Mutational analysis of a minibinder designed against histone deacetylase 6

The target was an ecdysozoan histone deacetylase 6, possibly a single domain of it, with the sequence: MYAVVPLEWCPHLTQVTDVPVSGLKTSQPCEECQDHSENWVCLTCYKVLCGRFVNEHMLMHGITNEHYMVLSLSDLSVWCYSCDAYIHHSILHEVKRAAHLDKFGMDIPS

The starting design was a 70-residue minibinder with the sequence: QQYSEEILKELAKEVWDLMIYGSSVEDFKEALERIERYLKDDEFDEETKKKLQELKKMLQHYLLRYYKPP

Predicted complex (target, then binder):
């Protein structure tokens, strides 16, 4: 039995923008409700908002703005709300590396 | 000191590979058990233990989404 295996491509990868120069803050709370327990960052505009099992602010943001690509600040996985799937692709390496660096203070070993 | 950083580096790569390429639930559980043993080891400093706790949390969260997609 396997854990969830991400898809290797998604048409919404074109929505992913460059990591902000300021980097990522993986401990940042939800910008709407200030909850700390389970947050995501939008890969289009880099807002940080809580997941569906907290107050769903990221889902609402994604629907309202058509921003479908989000990264979990808990485990660094990427979800696409439009494709209903986890995604991994090489263009996501930079943002995942930035989040990993903030969490661990070290780069991902090759 | 240096060997603890090498152990952390190897664990971080193992966790990354498990999450990127997928693996069995048993492989995830075995990685968690190894991290738990390291957390009980008095040879690691508090900074290294904090990073081990973060790796543990990532694996636990990843296993939870096996049952509940976001």
């Amino acid at each position: 039995m396997y854990a969830v295996v991400p898809l290797e491509w998604c048409p919404h990868l074109t929505q992913v923008t460059d990591v902000p120069v300021s980097g990522l803050k993986t401990s940042q709370p939800c910008e709407e409700c200030q909850d700390h327990s389970e947050n995501w960052v939008c890969l289009t505009c880099y807002k940080v908002l809580c997941g569906r099992f907290v107050n769903e602010h990221m889902l609402m943001h994604g629907i309202t703005n058509e921003h479908y690509m989000v990264l979990s600040l808990s485990d660094l996985s990427v979800w696409c709300y439009s494709c209903d799937a986890y995604i991994h692709h090489s263009i996501l390496h930079e943002v995942k590396r930035a989040a990993h660096l903030d969490k661990f203070g070290m780069d991902i070993p090759s | 000191q240096q060997y603890s950083e090498e152990i952390l580096k190897e664990l971080a790569k193992e966790v990354w590979d498990l999450m990127i390429y997928g693996s069995s639930v048993e492989d995830f559980k075995e990685a968690l058990e190894r991290i738990e043993r390291y957390l009980k080891d008095d040879e690691f400093d508090e900074e290294t233990k904090k990073k081990l706790q973060e790796l543990k949390k990532m694996l636990q969260h990843y296993l939870l989404r096996y049952y509940k997609p976001p």

The binder initially met the target mainly through its first and third helices and its C-terminal tail. These covered a target helix bearing Lys96, Lys103 and Phe104, the following loop with Met106 and Pro109, the region around Asp75, and the aromatic residues Trp40, Phe53, Trp79 and Tyr86. All structures and effects on binding were computed by structure prediction, and none was measured. Each round mutated the working design, meaning the best binder up to that point, and was judged against it.

1. Lys9→Arg altered a residue in the binder's first helix that only grazed target Met106 and Pro109. The predicted effect was inconsequential, and the lysine was kept. Arginine touched the same pair just as lightly, presumably because neither offers a charged partner for its guanidinium group.

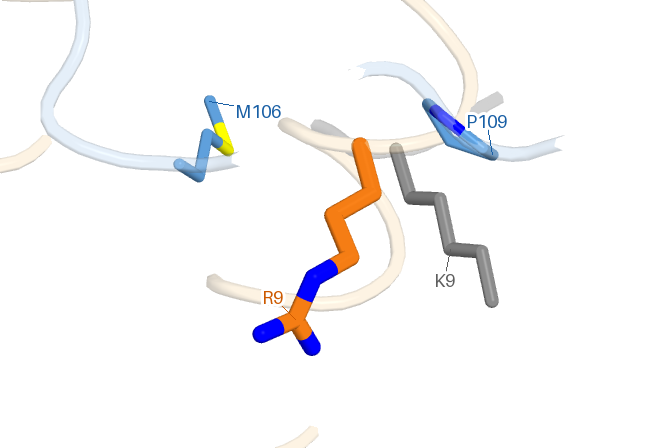
Lys9→Arg beside target Met106 and Pro109, with the old side chain in gray, the new one in orange and target residues in blue. The close-ups each come from a single predicted structure, whose polar contacts are dashed; the text follows the consensus of the predictions, so the two can differ.

2. Lys9→Ile placed a branched hydrocarbon at the same lightly contacting position. It was likely a wash and was not adopted. Isoleucine brushed only target Pro109, suggesting that position 9 was too peripheral for either charge or hydrophobicity to matter much.

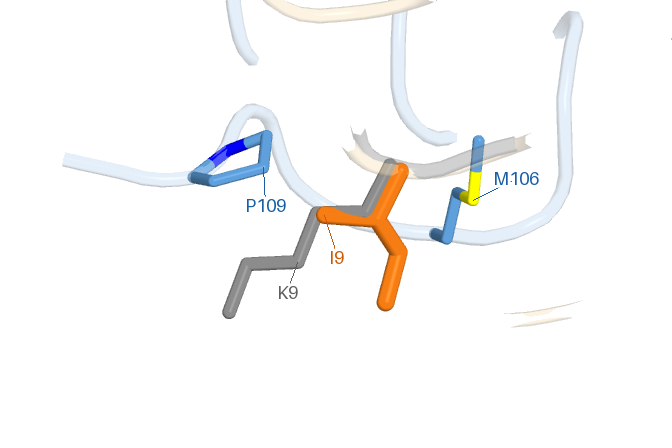
Lys9→Ile with target Met106 and Pro109.

3. Ser23→Lys + Phe28→Met changed a loop residue that shared a backbone hydrogen bond with target Ala3 and a second-helix residue that rested against that alanine. The variant likely ranked alongside the working design, which was retained. Lys23 lost the bond and merely skimmed target Tyr2 and Ala3, while Met28 preserved the packing. Neither the bond nor the aromatic ring appeared essential.

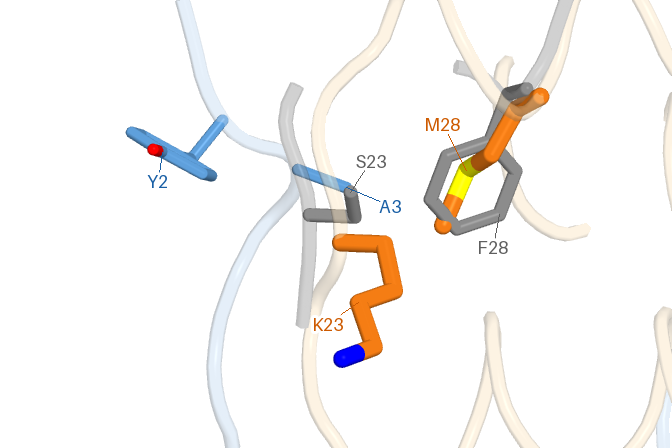
Ser23→Lys + Phe28→Met near target Tyr2 and Ala3.

4. Met19→Phe + Pro70→Met replaced a first-helix residue lying against target Asp75 and the terminal proline, which lay against target Trp40, Trp79 and Tyr86. The modelled interface was likely worse, and the pair was discarded. The variant could not be placed reliably on the target, so its contacts offered no explanation. Proline stacks well on aromatic rings and its loss may have mattered, but so may the added bulk at position 19.

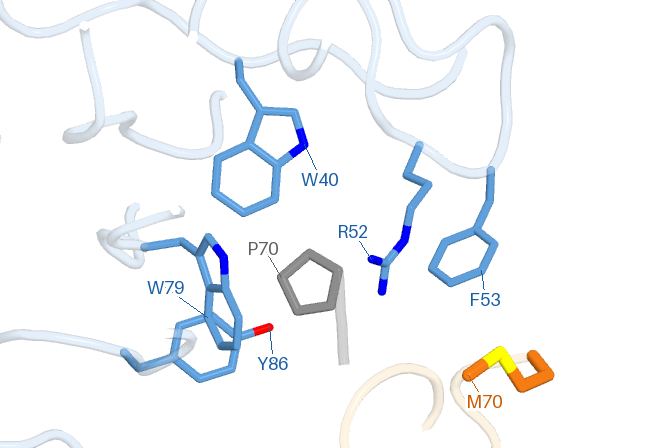
Pro70→Met, with the variant superimposed on the earlier design's pose, among target Trp40, Arg52, Phe53, Trp79 and Tyr86.

5. Glu5→Met + Ala12→Met changed two first-helix residues, the former without a stable target contact and the latter just reaching target His100. Incorporating them was predicted to boost affinity greatly, and the variant became the working design. Met12 nestled against target His100, Phe104, Met106 and Pro109, whereas Met5 only grazed Met106. A flexible, nonpolar side chain probably filled space that alanine had left empty, although neither mutation was tested alone.

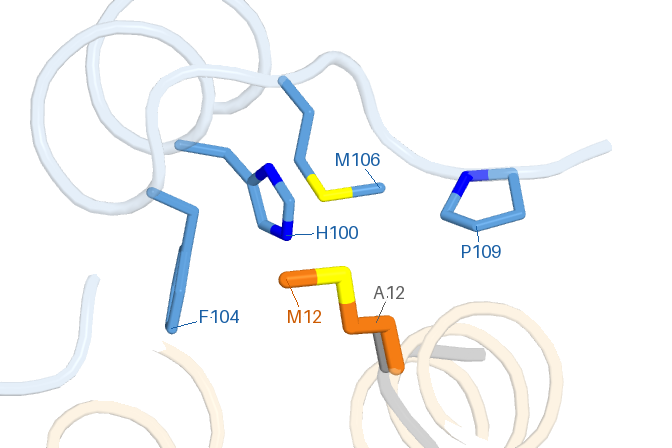
Ala12→Met with target His100, Phe104, Met106 and Pro109.

6. Ser23→Tyr + Lys51→Trp revisited the serine bonded to target Ala3 and replaced a third-helix lysine that hydrogen-bonded to the target's Phe104 backbone and lay against its Met106. The computed verdict was strongly detrimental, and neither was kept. Both hydrogen bonds disappeared, Trp51 leaned on Phe104, and binder Lys9 and Met12 lost packing. Since losing the Ser23 bond had been tolerated in round 3, the bulky tryptophan was the likelier cause, though the tyrosine could not be excluded.

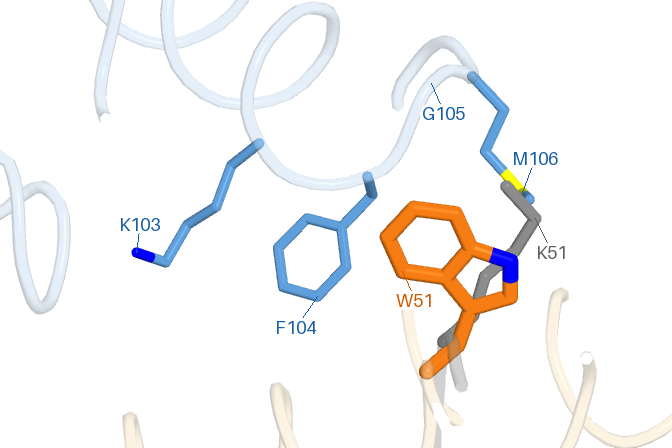
Lys51→Trp beside target Lys103, Phe104, Gly105 and Met106.

7. Leu8→Trp + Met19→His altered two first-helix residues, one brushing target Met106 and the other resting on target Asp75. This was likely a major setback and was rejected. Trp8 packed against target Phe104 and Met106, and His19 hydrogen-bonded to target Lys96 and the Leu76 backbone. However, binder Met12 and Lys51 both lost contact with Met106, and Lys51 lost its bond to the Phe104 backbone. The new contacts may have displaced more useful ones.

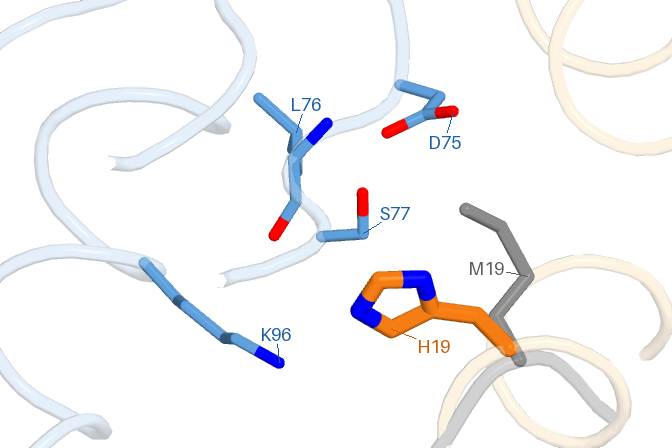
Met19→His with target Asp75, Leu76, Ser77 and Lys96.

8. Tyr62→Asp replaced a third-helix ring that sat against target Asp75. With it, the binder likely ranked below the working design, so tyrosine stayed. Asp62 remained beside Asp75, bringing two negative charges together, and their repulsion was the most plausible explanation.

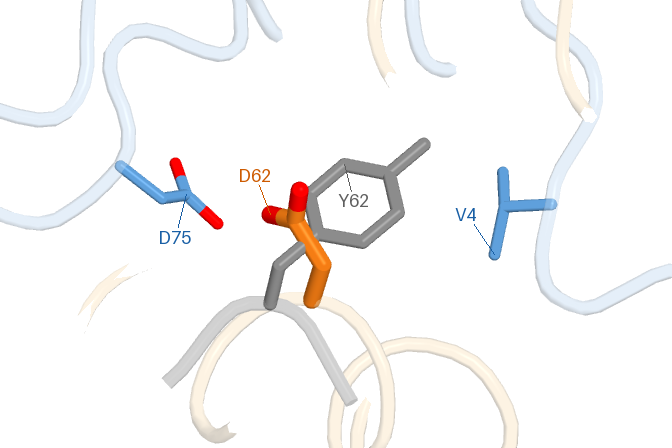
Tyr62→Asp near target Val4 and Asp75.

9. Leu64→Arg changed a third-helix residue with no persistent target contact. The predicted interface was about as good as before, and the mutation was not carried forward. Arginine also found no steady partner, which probably left its charge with little influence.

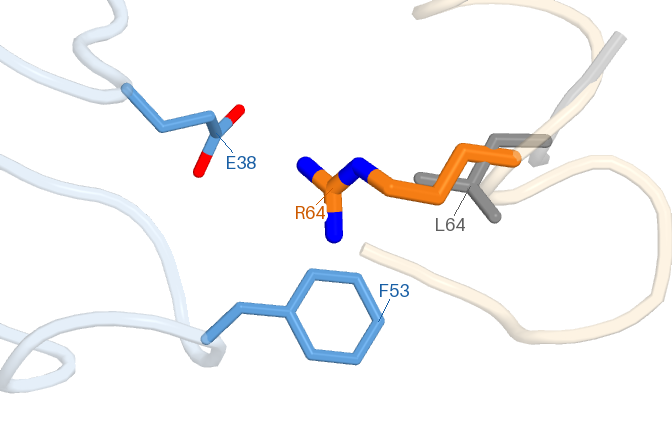
Leu64→Arg with target Glu38 and Phe53.

10. Ile20→Asn made polar a first-helix residue that packed against target His88. It was predicted to raise affinity and entered the working design. Asn20 kept the His88 contact and added a hydrogen bond to target Lys96, while binder Tyr21 also settled against His88. An amide, able to accept a bond from lysine, apparently suited this polar spot better than a hydrocarbon.

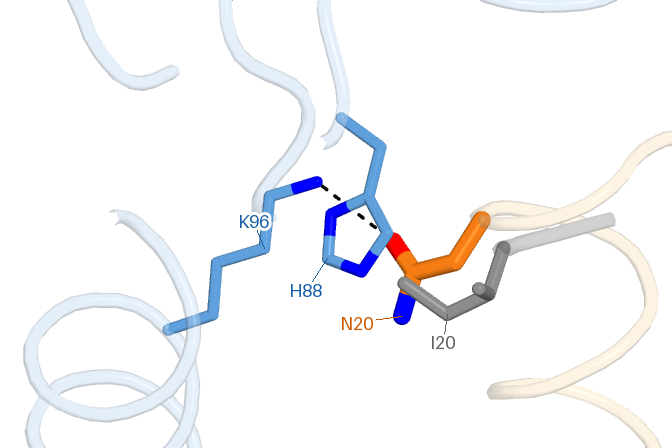
Ile20→Asn with target His88 and Lys96.

11. Trp16→Met + Leu55→Ile replaced a first-helix ring spanning target His93, Lys96 and Ile108 and a third-helix leucine resting on target Phe104. The variant was computed to be highly detrimental and was set aside. Met16 contacted target Leu76, His100 and Ile108, leaving His93 and Lys96, while Ile55 still reached Phe104. Losing the broad indole surface probably mattered, but β-branched isoleucine also suits helices less well than leucine and may have contributed.

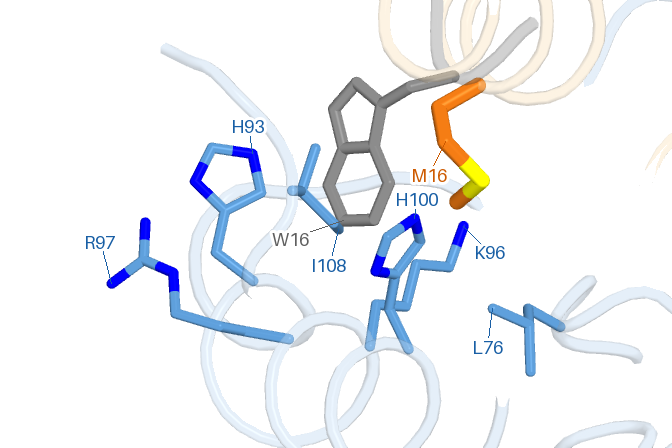
Trp16→Met among target Leu76, His93, Lys96, Arg97, His100 and Ile108.

12. Leu55→Gly + Arg65→Glu changed that same leucine on target Phe104 and a third-helix arginine that formed a salt bridge with target Asp75, hydrogen-bonded to Ser77 and lay against Tyr86. The pair was likely a severe setback and was dropped. Gly55 scarcely reached Phe104, and Glu65 lost all three partners, only grazing target Met1. Lost hydrophobic packing, a glycine-weakened helix and an acid introduced near Asp75 could each have contributed.

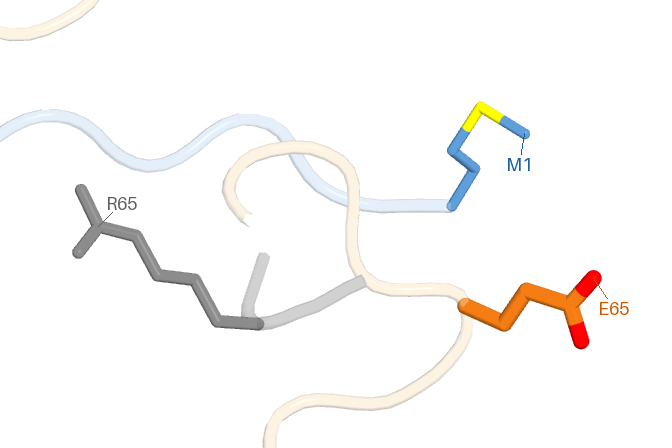
Arg65→Glu with target Met1, the old binder superimposed on the new pose.

13. Val25→Ile + Met58→Gln altered a second-helix valine that packed along target Met1 to Ala3, with a backbone bond to Met1, and a third-helix methionine touching target Asp75, Leu76 and Phe104. The binder likely ranked below the working design, which stood. Ile25 lost the bond and most of its packing, and Gln58 no longer reached Leu76. A polar amide may have been a poor match between the target's leucine and phenylalanine, though the two effects were not separated.

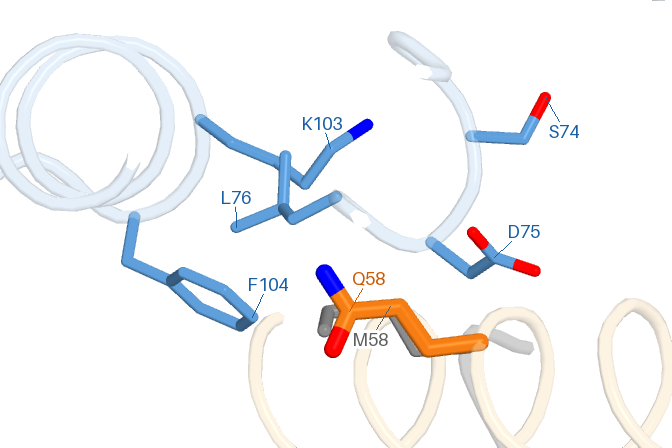
Met58→Gln with target Ser74, Asp75, Leu76, Lys103 and Phe104.

14. Met12→Trp + Gly22→Phe enlarged the methionine lodged among target His100, Phe104, Met106 and Pro109 and a loop glycine that skimmed target Val5 and Pro6. The modelled interface was much worse, and neither was adopted. Trp12 retained all four partners and hydrogen-bonded to His100, and Phe22 packed against target Tyr2 and Val5, although binder Lys9 lost its packing. These contacts did not readily explain the decline; crowding at position 12 or strain in a loop deprived of glycine was possible.

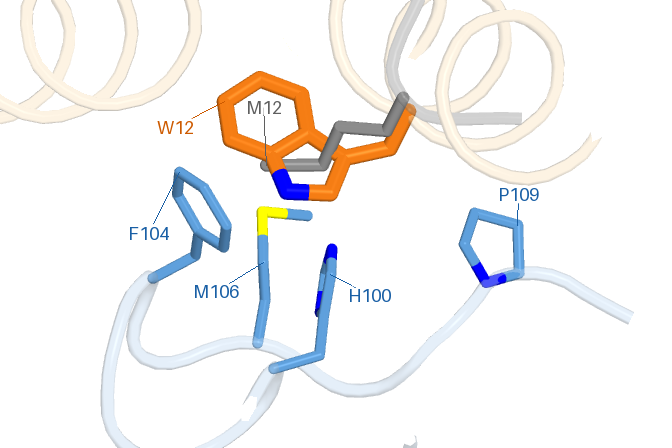
Met12→Trp with target His100, Phe104, Met106 and Pro109.

15. Glu54→Leu + Arg65→Lys changed two third-helix residues that formed salt bridges with target Lys103 and Asp75, respectively. Predicted affinity was essentially unaltered, and the working design remained. Lys65 reproduced the arginine's contacts with target Asp75, Ser77 and Tyr86, while Leu54 gave up Lys103 but stayed against target Phe104. The Lys103 salt bridge therefore seemed dispensable.

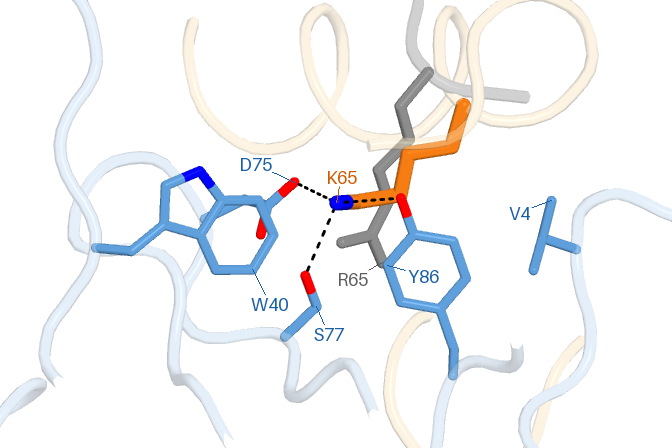
Arg65→Lys with target Val4, Trp40, Asp75, Ser77 and Tyr86.

16. Tyr62→His + Arg65→Tyr replaced the tyrosine, by then hydrogen-bonded to the target's Val4 backbone, and the arginine paired with target Asp75. The computed verdict was beneficial, and both joined the working design. His62 hydrogen-bonded to Asp75 through side chain and backbone and touched target Tyr86. Tyr65 bonded to target Glu38 and packed against Trp40, Arg52 and Phe53. Histidine apparently took over at Asp75 while tyrosine engaged an aromatic surface, together outweighing the lost salt bridge and lost backbone bonds to the target's N-terminus.

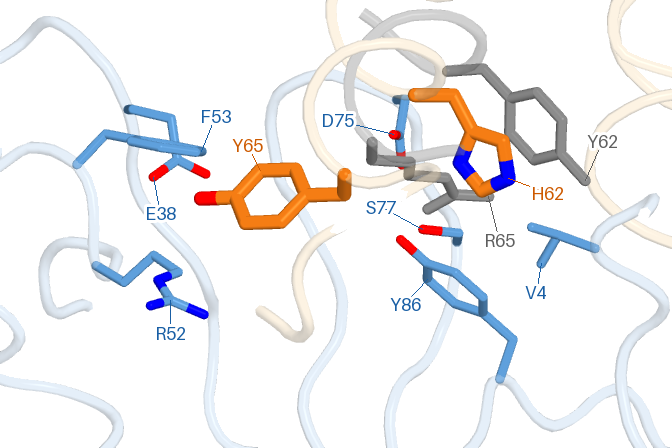
Tyr62→His + Arg65→Tyr among target Val4, Glu38, Arg52, Phe53, Asp75, Ser77 and Tyr86.

17. Met19→Ile + Val25→Pro changed the methionine on target Asp75 and the valine, which now only brushed target Met1. The pair was likely a wash and was not retained. Ile19 contacted target Asp75 and Ser77, and Pro25 rested on Met1. Position 19 seemed to tolerate another aliphatic side chain, and position 25 probably had little left to lose.

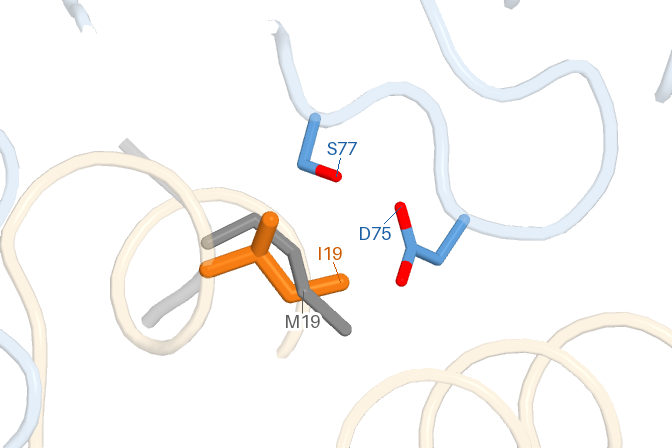
Met19→Ile with target Asp75 and Ser77.

18. His61→Val removed a third-helix imidazole that hydrogen-bonded to target Glu38 and Asp75 and touched Ser74. The binder likely ranked level with the working design, and histidine stayed. Val61 kept only the Ser74 contact. The lost bonds may have added little, since binder His62 and Tyr65 already served the same two acids.

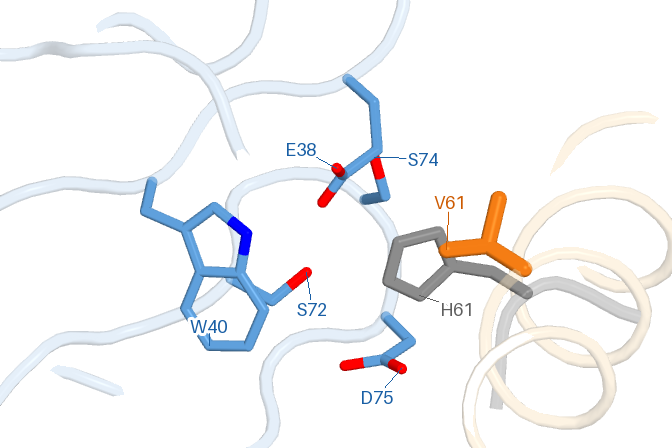
His61→Val with target Glu38, Trp40, Ser72, Ser74 and Asp75.

19. Lys13→Arg altered a first-helix residue in light contact with target Pro109 and Ser110. The predicted interface was comparable to that of the working design, which was left unchanged. Arg13 gained a hydrogen bond to the Pro109 backbone, but such a bond at the rim probably did little more than replace one to water.

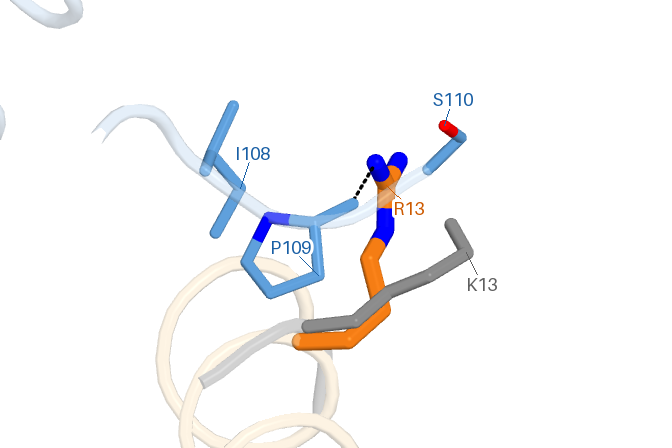
Lys13→Arg with target Ile108, Pro109 and Ser110.

The best design overall emerged from round 16 and carried Glu5→Met + Ala12→Met + Ile20→Asn + Tyr62→His + Arg65→Tyr. Its interface was modelled with confidence, and it was predicted to bind far better than the starting design. Its sequence was: QQYSMEILKELMKEVWDLMNYGSSVEDFKEALERIERYLKDDEFDEETKKKLQELKKMLQHHLLYYYKPP

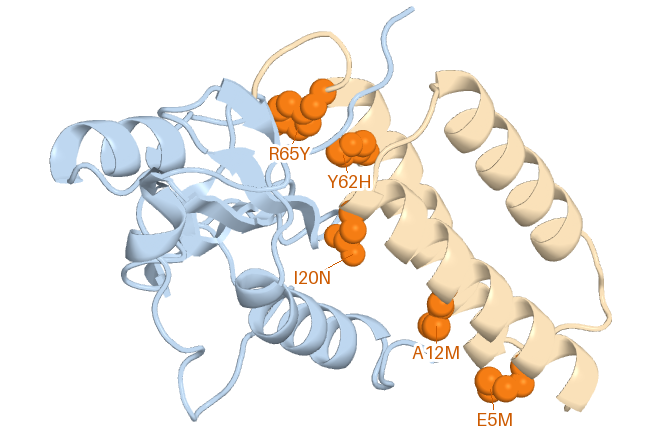
The final complex, with the target in pale blue, the binder in pale orange and side chains differing from the start as orange spheres.

The predictions favored a binder that covered the target's His100, Phe104, Met106 and Pro109 patch with flexible hydrophobic side chains, namely Met12, Leu55 and Met58, supported by Lys51. Along the target helix they favored a broad aromatic ring at binder position 16 and a small hydrogen-bond acceptor at position 20, facing target Lys96. At the other end, they favored histidine at 62 against target Asp75 together with tyrosine at 65 against target Glu38, Trp40 and Phe53, while binder Pro70 lay among the target's aromatic rings. Binder positions 9, 13, 54, 61 and 64 tolerated the substitutions tried.

The clearest feature to avoid was a negative charge beside target Asp75. The predictions also disfavored variants with tryptophan at binder positions 8, 12 or 51, a ring at 19, glycine at 55 or glutamine at 58. These were tested only in pairs, as were the gains at 12, 62 and 65, so their individual contributions remained inferences.